# Nanobody edits against the methicillin resistance regulator MecI

MecI is a bacterial repressor that regulates methicillin resistance.

Target sequence: MSDHQPIKPTETELEILQILWEHGPQTVRFVNEKQNEMKEVGYTTTLKIMQIMAEKNFIAADKTNRSHVYQALLPEEATQKQLLDKFLDTTFRGSAMKLVMQALGNHRTSEEELNQIRNLLDKLEGGQK

Starting nanobody (VHH): EVQLLESGGGLVQPGGSLRLSCAASGFTITNFVMSWVRQAPGKGPEWVSGIITINGKTYYADSVKGRFTISRDNSKNTLYLQMNSLRAEDTAVYYCARSYLSGGKFVVDYRGQGTLVTVSS

Co-folded model of the target and the binder:
């Protein structure tokens, strides 16, 4: 049964969240400058998107100065989990096996990463030991 | 390493006041929302209050509204709970919590070990 309002960021909103997660609270100017390191983005576009994100409670503004500073409200790990769950549902029809096999089959994985994957598998089995 | 260290609990008479503090380390509180959760003996956890750390906007459970005040000092990476007009039903272990918003609710990510508040005459 689907809830009618899972709150999930768009690709661009995630881009902005990643900047705020990495750099802490920042102005629209700072975020726009970071976006422009990757591709051309107008300042007004960044401003509009961040204002919409604030309305969605994805970020919050400190408005005490003329240059508003924004804090991410969504935590990085929880947001990434929500996106993975959605991707699993929409692209792989809930088949975690297919997703895992696709990701691992074409990706070089370090021993440390393999151990982390083993730990995840143990957690999904619900082991007490 | 993430740590939340609560202090300021103790024994107080009904109608009294206490101020709880929570020192955060291993993360910056302005990258999260912060909250207080309490657990009375034999009961499940109850969310008490939350704050958006960048702008200071606050939220309270109905049971504490008007009596408790959450605040923070971002420069000291510290969260506070001022508790006034304390009642016997406020007796609980109080936990400082790092949280995030999901569906408009504060959801706990990490919590400290807690500080005991006992309200008794």
């Amino acid at each position: 049964m689907s809830d009618h309002q899972p709150i999930k960021p768009t690709e661009t909103e995630l881009e902005i969240l990643q900047i705020l997660w990495e750099h802490g609270p920042q102005t629209v100017r700072f975020v726009n400058e970071k976006q422009n390191e990757m591709k051309e983005v107008g300042y007004t576009t960044t401003l509009k998107i961040m204002q919409i994100m604030a309305e969605k409670n994805f970020i919050a503004a400190d408005k005490t100065n003329r240059s508003h500073v924004y804090q991410a409200l969504l935590p990085e790990e929880a947001t990434q989990k929500q996106l993975l769950d959605k991707f699993l549902d929409t692209t792989f029809r809930g088949s975690a096996m297919k997703l895992v096999m696709q990701a691992l089959g074409n990706h070089r994985t370090s021993e440390e990463e393999l151990n982390q994957i083993r730990n995840l598998l143990d957690k999904l089995e619900g082991g007490q030991k | 390493e993430v740590q939340l260290l609560e202090s300021g609990g103790g024994l107080v008479q009904p109608g009294g006041s206490l101020r709880l503090s929570c020192a955060a380390s291993g993360f910056t509180i302005t990258n999260f929302v912060m909250s207080w959760v309490r657990q009375a003996p034999g009961k499940g956890p109850e969310w008490v209050s939350g704050i958006i750390t960048i702008n200071g906007k606050t939220y309270y459970a109905d049971s504490v509204k008007g009596r408790f005040t959450i605040s923070r000092d971002n420069s000291k990476n510290t969260l506070y709970l001022q508790m006034n007009s304390l009642r016997a039903e406020d007796t609980a272990v109080y936990y400082c919590a790092r949280s995030y918003l999901s569906g408009g609710k504060f959801v706990v990510d990490y919590r400290g070990q807690g500080t005991l508040v006992t309200v008794s005459s």

The site considered here included MecI's helix end and loop at W21–P25, strand residues A60–D62 and V69–A72, the following stretch to Q82, and the N-terminal tail. Numbering is sequential along each chain, without an antibody numbering scheme. All structures and changes in binding below were predicted, not measured.

Each round edited the working design, meaning the best one so far. Initially this was the starting nanobody, which could not be placed reliably on MecI.

## Round 1: G103I

G103I, in CDR3, was predicted to be deleterious and was dropped. It replaced a flexible glycine with a branched hydrophobic residue, but neither version had a reliable pose, so contacts could not explain the result.

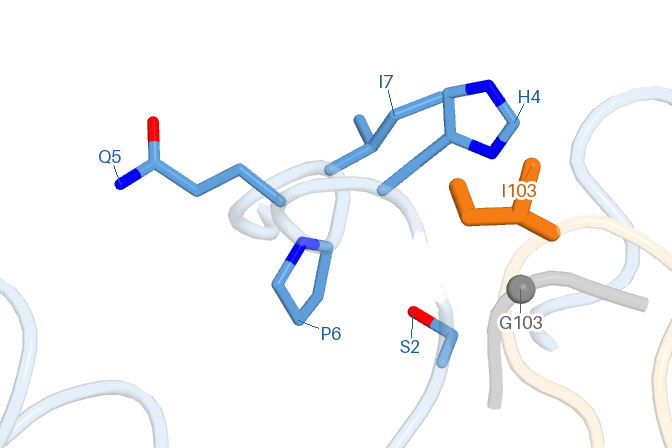
G103I, with the old residue in gray, the new one in orange, and MecI S2, H4, Q5, P6 and I7 in blue. Throughout, dashed lines are the polar contacts of just the one model drawn; a bond that most other predictions lack is treated as absent in the text.

## Round 2: Y100W and S102Y

Together, the CDR3 edits Y100W and S102Y were expected to help greatly, and both entered the working design. A defined pose emerged, with W100 against MecI W21, L73, L74 and P75. Y102 lay against MecI I7, L74, P75 and A78 and hydrogen-bonded to Q82. Larger aromatic surfaces plausibly suited this mostly hydrophobic patch, although neither edit could be credited alone.

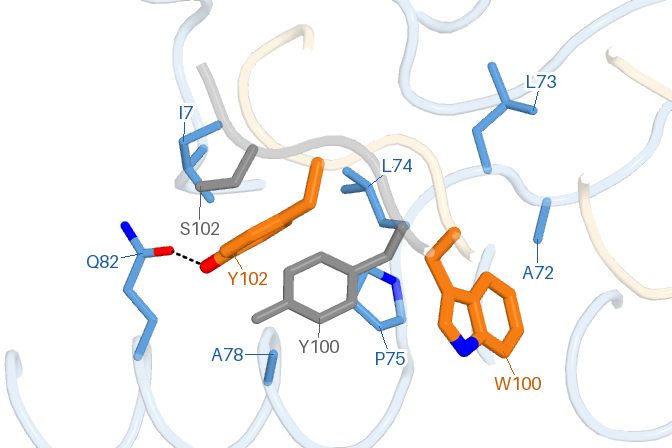
Y100W and S102Y beside MecI I7, L73, L74, P75, A78 and Q82.

## Round 3: I54G

In CDR2, I54G was expected to hurt, and isoleucine stayed. Its side chain had rested on MecI P25, A60, D62 and Q71, whereas glycine kept only the backbone hydrogen bond to Q71. The lost packing probably outweighed a new contact between binder N55 and MecI D62.

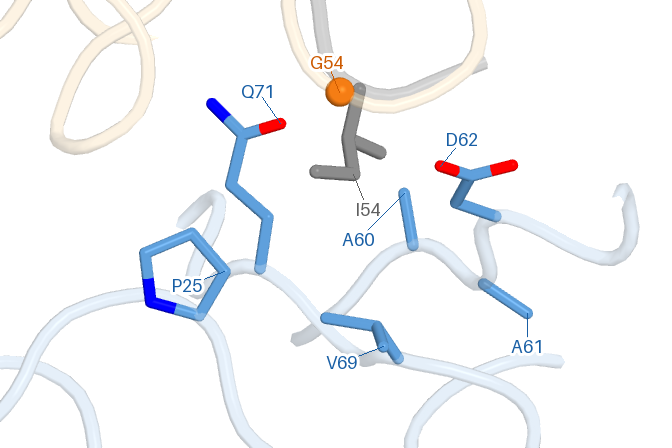
I54G among MecI P25, A60, D62, V69 and Q71.

## Round 4: T30N and W100Y

Pairing T30N in CDR1 with the reversion W100Y was predicted to be strongly deleterious, and neither was kept. T30 had only grazed MecI P25 and Q71, while W100 had covered the patch around L74. The variant had no dependable pose. Losing the broad indole ring was a plausible cause, but T30N may have contributed.

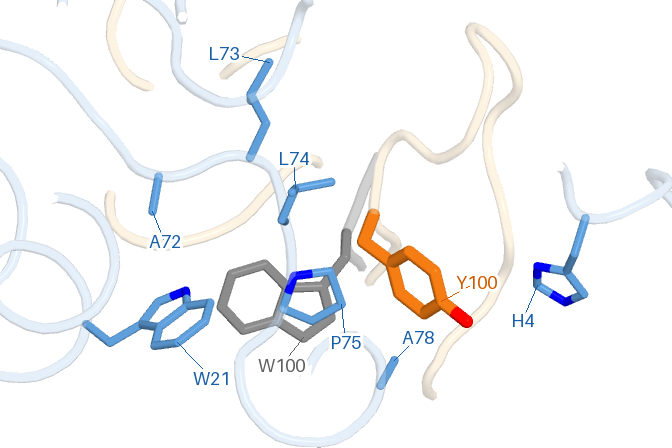
W100Y near MecI W21, A72, L73, L74 and P75.

## Round 5: T53S and Y102N

T53S with Y102N was expected to hurt badly and was discarded. In CDR2, either residue at position 53 just brushed MecI Q71. N102 still met MecI L74 and P75 but lost I7, A78 and the hydrogen bond to Q82, suggesting that the shorter side chain there was the costlier change.

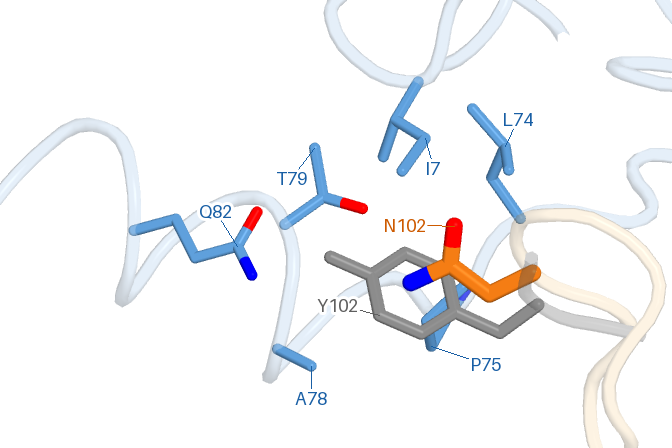
Y102N with MecI I7, L74, P75, A78 and Q82.

## Round 6: N55I and Y102T

The prediction for N55I plus Y102T was strongly deleterious, leaving the working design unchanged. Isoleucine could not reproduce the hydrogen bond from CDR2's N55 to the backbone of MecI A61, and threonine lacked the reach of Y102's ring. Either loss might explain why the nanobody could no longer be placed with confidence.

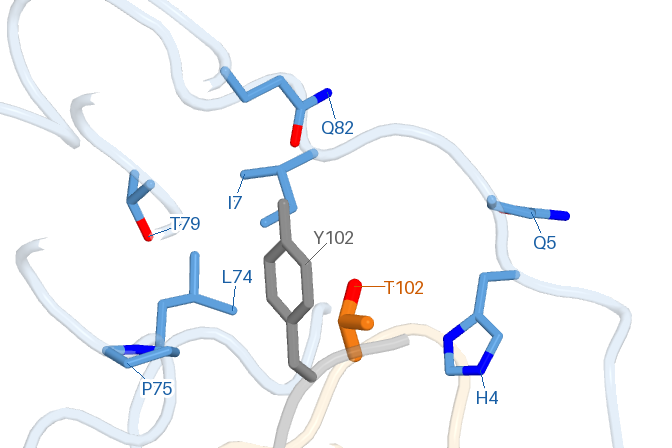
Y102T alongside MecI I7, L74, P75 and Q82.

## Round 7: T30V

On its own, T30V was predicted to be deleterious and was not retained. V30 gained a backbone hydrogen bond to MecI Q71, but CDR3 contacts rearranged. W100 lost MecI W21 and L73 while gaining A78, and Y102 lost P75 while gaining a hydrogen bond to the Q5 backbone. This exchange apparently weakened the aromatic packing.

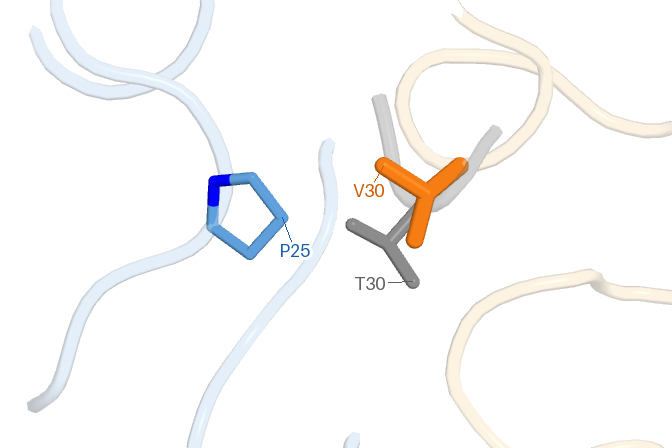
T30V next to MecI P25.

## Round 8: I54D

I54D was expected to hurt severely and was rejected. No reliable pose remained. Aspartate put a negative charge where isoleucine had touched MecI P25, A60, Q71 and the acidic D62, so charge repulsion and the cost of burying a carboxylate were likely reasons.

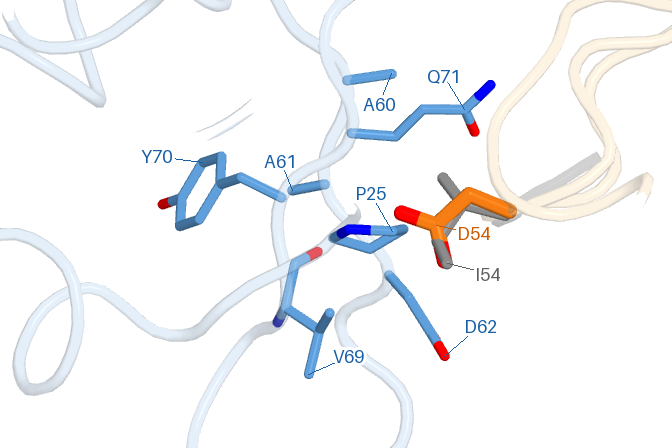
I54D overlaid on the earlier design's pose, near MecI P25, A60, D62 and Q71.

## Round 9: N55F

A large deleterious effect was predicted for N55F, so asparagine stayed. The variant lacked a trustworthy pose. A phenyl ring cannot replace the amide's hydrogen bond to the MecI A61 backbone, and a preference for a small polar residue would also fit round 6.

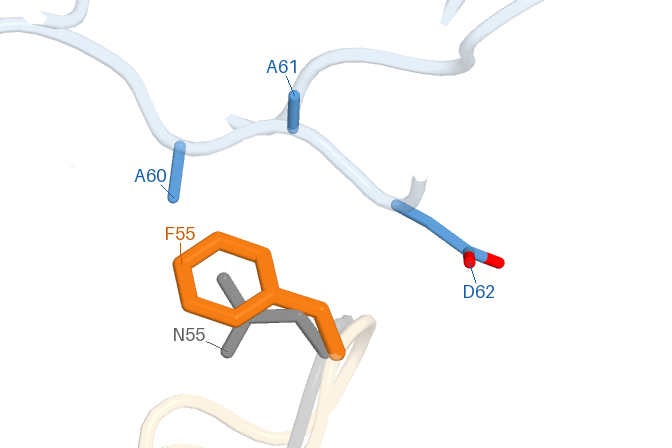
N55F superimposed on the earlier design's pose, beside MecI A60, A61 and D62.

## Round 10: I54Q and L101V

Combining I54Q with the CDR3 edit L101V was expected to hurt greatly, and both were dropped. Q54 touched MecI P25, D62, V69 and Q71, kept its backbone bond to Q71 and added a hydrogen bond to D62, but lost A60. V101 preserved leucine's packing and backbone pairing with MecI L73. The pose shifted, though the contacts themselves did not explain so large a penalty.

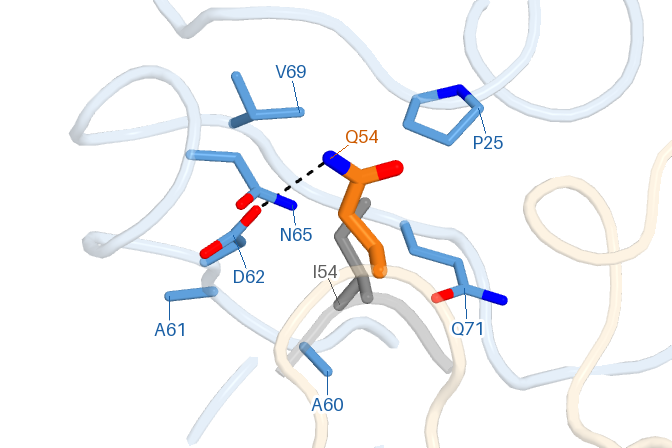
I54Q amid MecI P25, A60, D62, V69 and Q71.

## Round 11: T28P

T28P, in CDR1, was predicted to be beneficial and joined the working design. Neither residue made lasting contact with MecI, but binder I54 gained packing against MecI V69. Proline restricts the backbone and may have acted indirectly by steadying the loop.

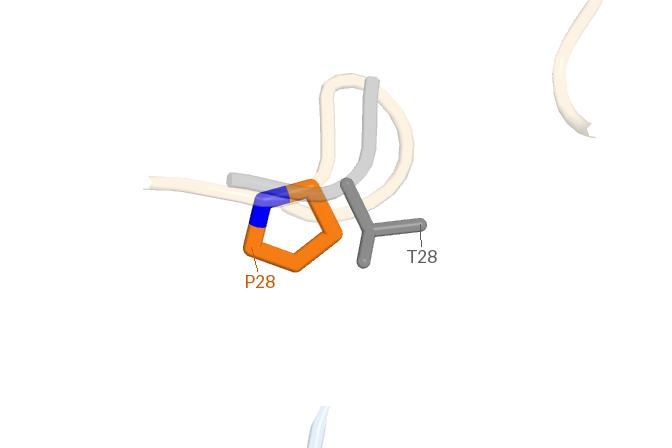
T28P, with no MecI residue close enough to be drawn.

## Round 12: N31W

Also in CDR1, N31W was expected to help and was carried forward. Asparagine had only skimmed MecI G24, P25, Q71 and A72, whereas tryptophan settled against E22, H23, G24 and P25. Its broad ring probably covered this helix end and turn more fully. Binder Y102 also regained a contact with MecI A78.

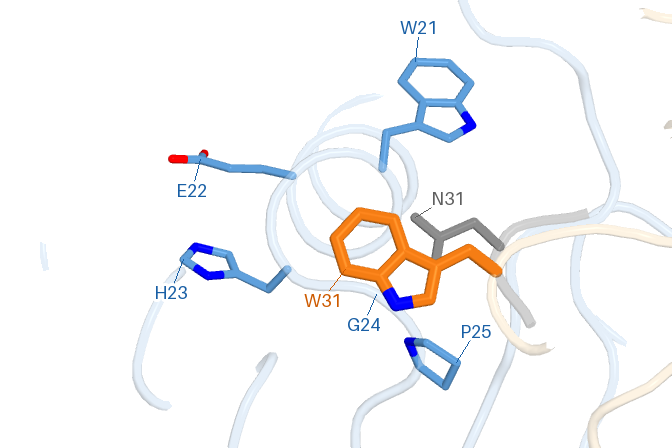
N31W beside MecI W21, E22, H23, G24 and P25.

## Round 13: F32I

The neighbouring edit F32I was predicted to be highly deleterious and was discarded. F32 had made a backbone hydrogen bond to MecI Q71, and the variant had no convincing pose. Isoleucine has the same backbone groups, so the ring may have mattered for holding CDR1 in shape.

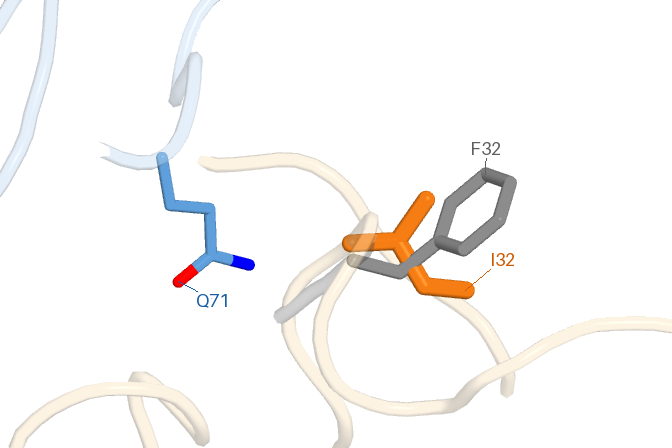
F32I near MecI Q71.

## Round 14: W100Q and G104P

W100Q and G104P, both in CDR3, were expected to hurt substantially and were not kept. W100 had contacted MecI W21 and A72 through P75, but glutamine reached only P75. P104 lost glycine's faint contact with MecI M1. Reduced aromatic packing was a likely cause, although proline could also have strained the loop.

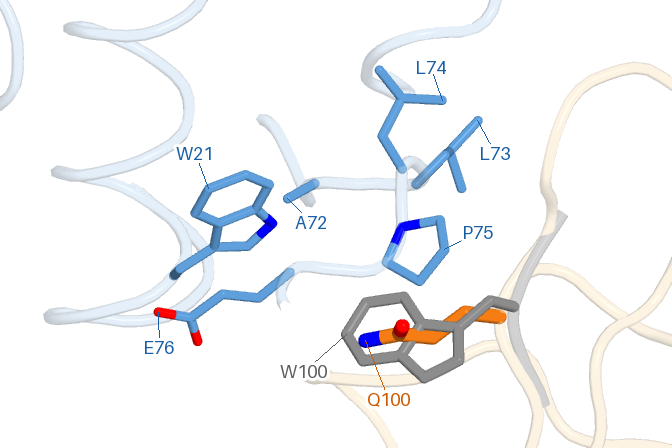
W100Q with MecI W21, A72, L73, L74 and P75.

## Round 15: L101V and Y102I

L101V with Y102I was predicted to be deleterious, and the working design stood. V101 kept its packing and backbone bond with MecI L73 and added M1. I102 touched only P75, giving up tyrosine's contacts with MecI I7, L74 and A78. Hydrophobicity without the ring's reach seemed insufficient, though this round did not separate the edits.

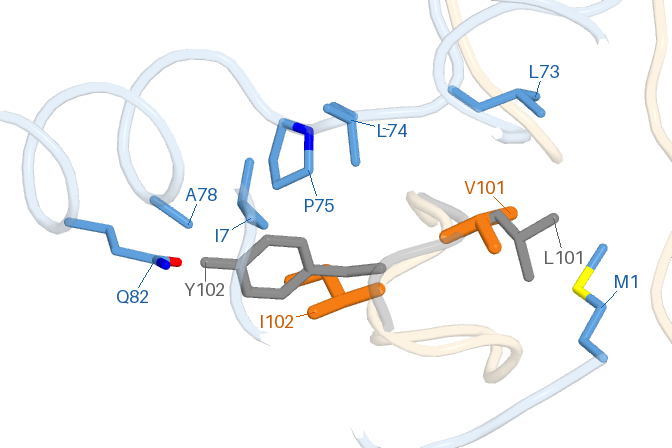
L101V and Y102I near MecI M1, I7, L73, L74, P75 and A78.

## Round 16: F32Y and K105R

F32Y plus K105R was predicted to be neutral and was not adopted. Y32 retained the backbone hydrogen bond to MecI Q71, consistent with either aromatic ring supporting CDR1. In CDR3, K105 had scarcely reached MecI S2, and arginine found no stable partner.

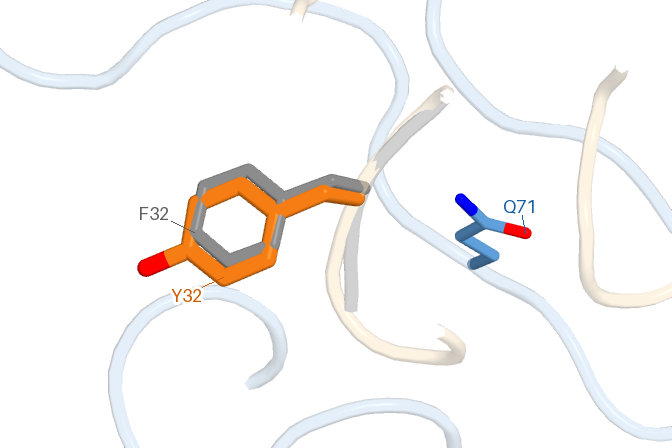
F32Y beside MecI Q71.

## The design with T28P, N31W, Y100W and S102Y

The working design from round 12 was the best overall. It had a confidently modelled interface and was predicted to bind far better than the start.

Final sequence: EVQLLESGGGLVQPGGSLRLSCAASGFPITWFVMSWVRQAPGKGPEWVSGIITINGKTYYADSVKGRFTISRDNSKNTLYLQMNSLRAEDTAVYYCARSWLYGGKFVVDYRGQGTLVTVSS

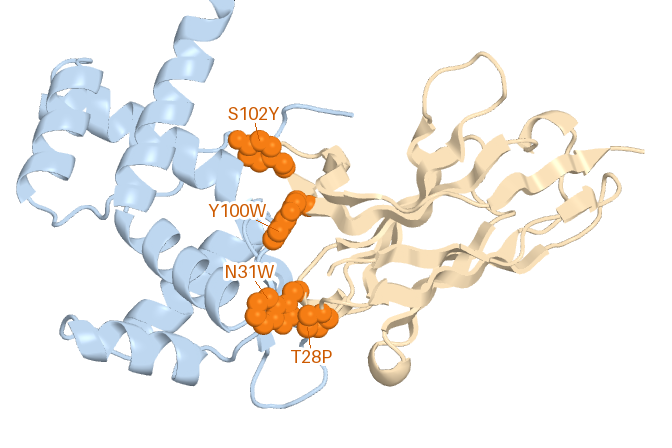
The final complex, with MecI pale blue, the nanobody pale orange, and side chains that differ from the start as orange spheres.

## What MecI wanted from a binder

The predictions favored large aromatics at binder positions 100 and 102, over the hydrophobic patch around MecI L74 and P75, and tryptophan at 31 against MecI E22–P25. In CDR2, they favored hydrophobic I54 against MecI P25 and V69, and N55's amide for the MecI A61 backbone. Binder I52, never varied, rested on MecI A60 and L73.

Backbone hydrogen bonds tied binder F32 and I54 to MecI Q71, and binder L101 to MecI L73. Proline at 28 and an aromatic at 32 were also favored, possibly for loop shape.

The predictions argued against glycine or aspartate at binder position 54, phenylalanine at 55, isoleucine at 32 and valine at 30, as well as isoleucine at 103 in the starting design. Every variant that shrank W100 or Y102 also fared worse, although each carried another edit.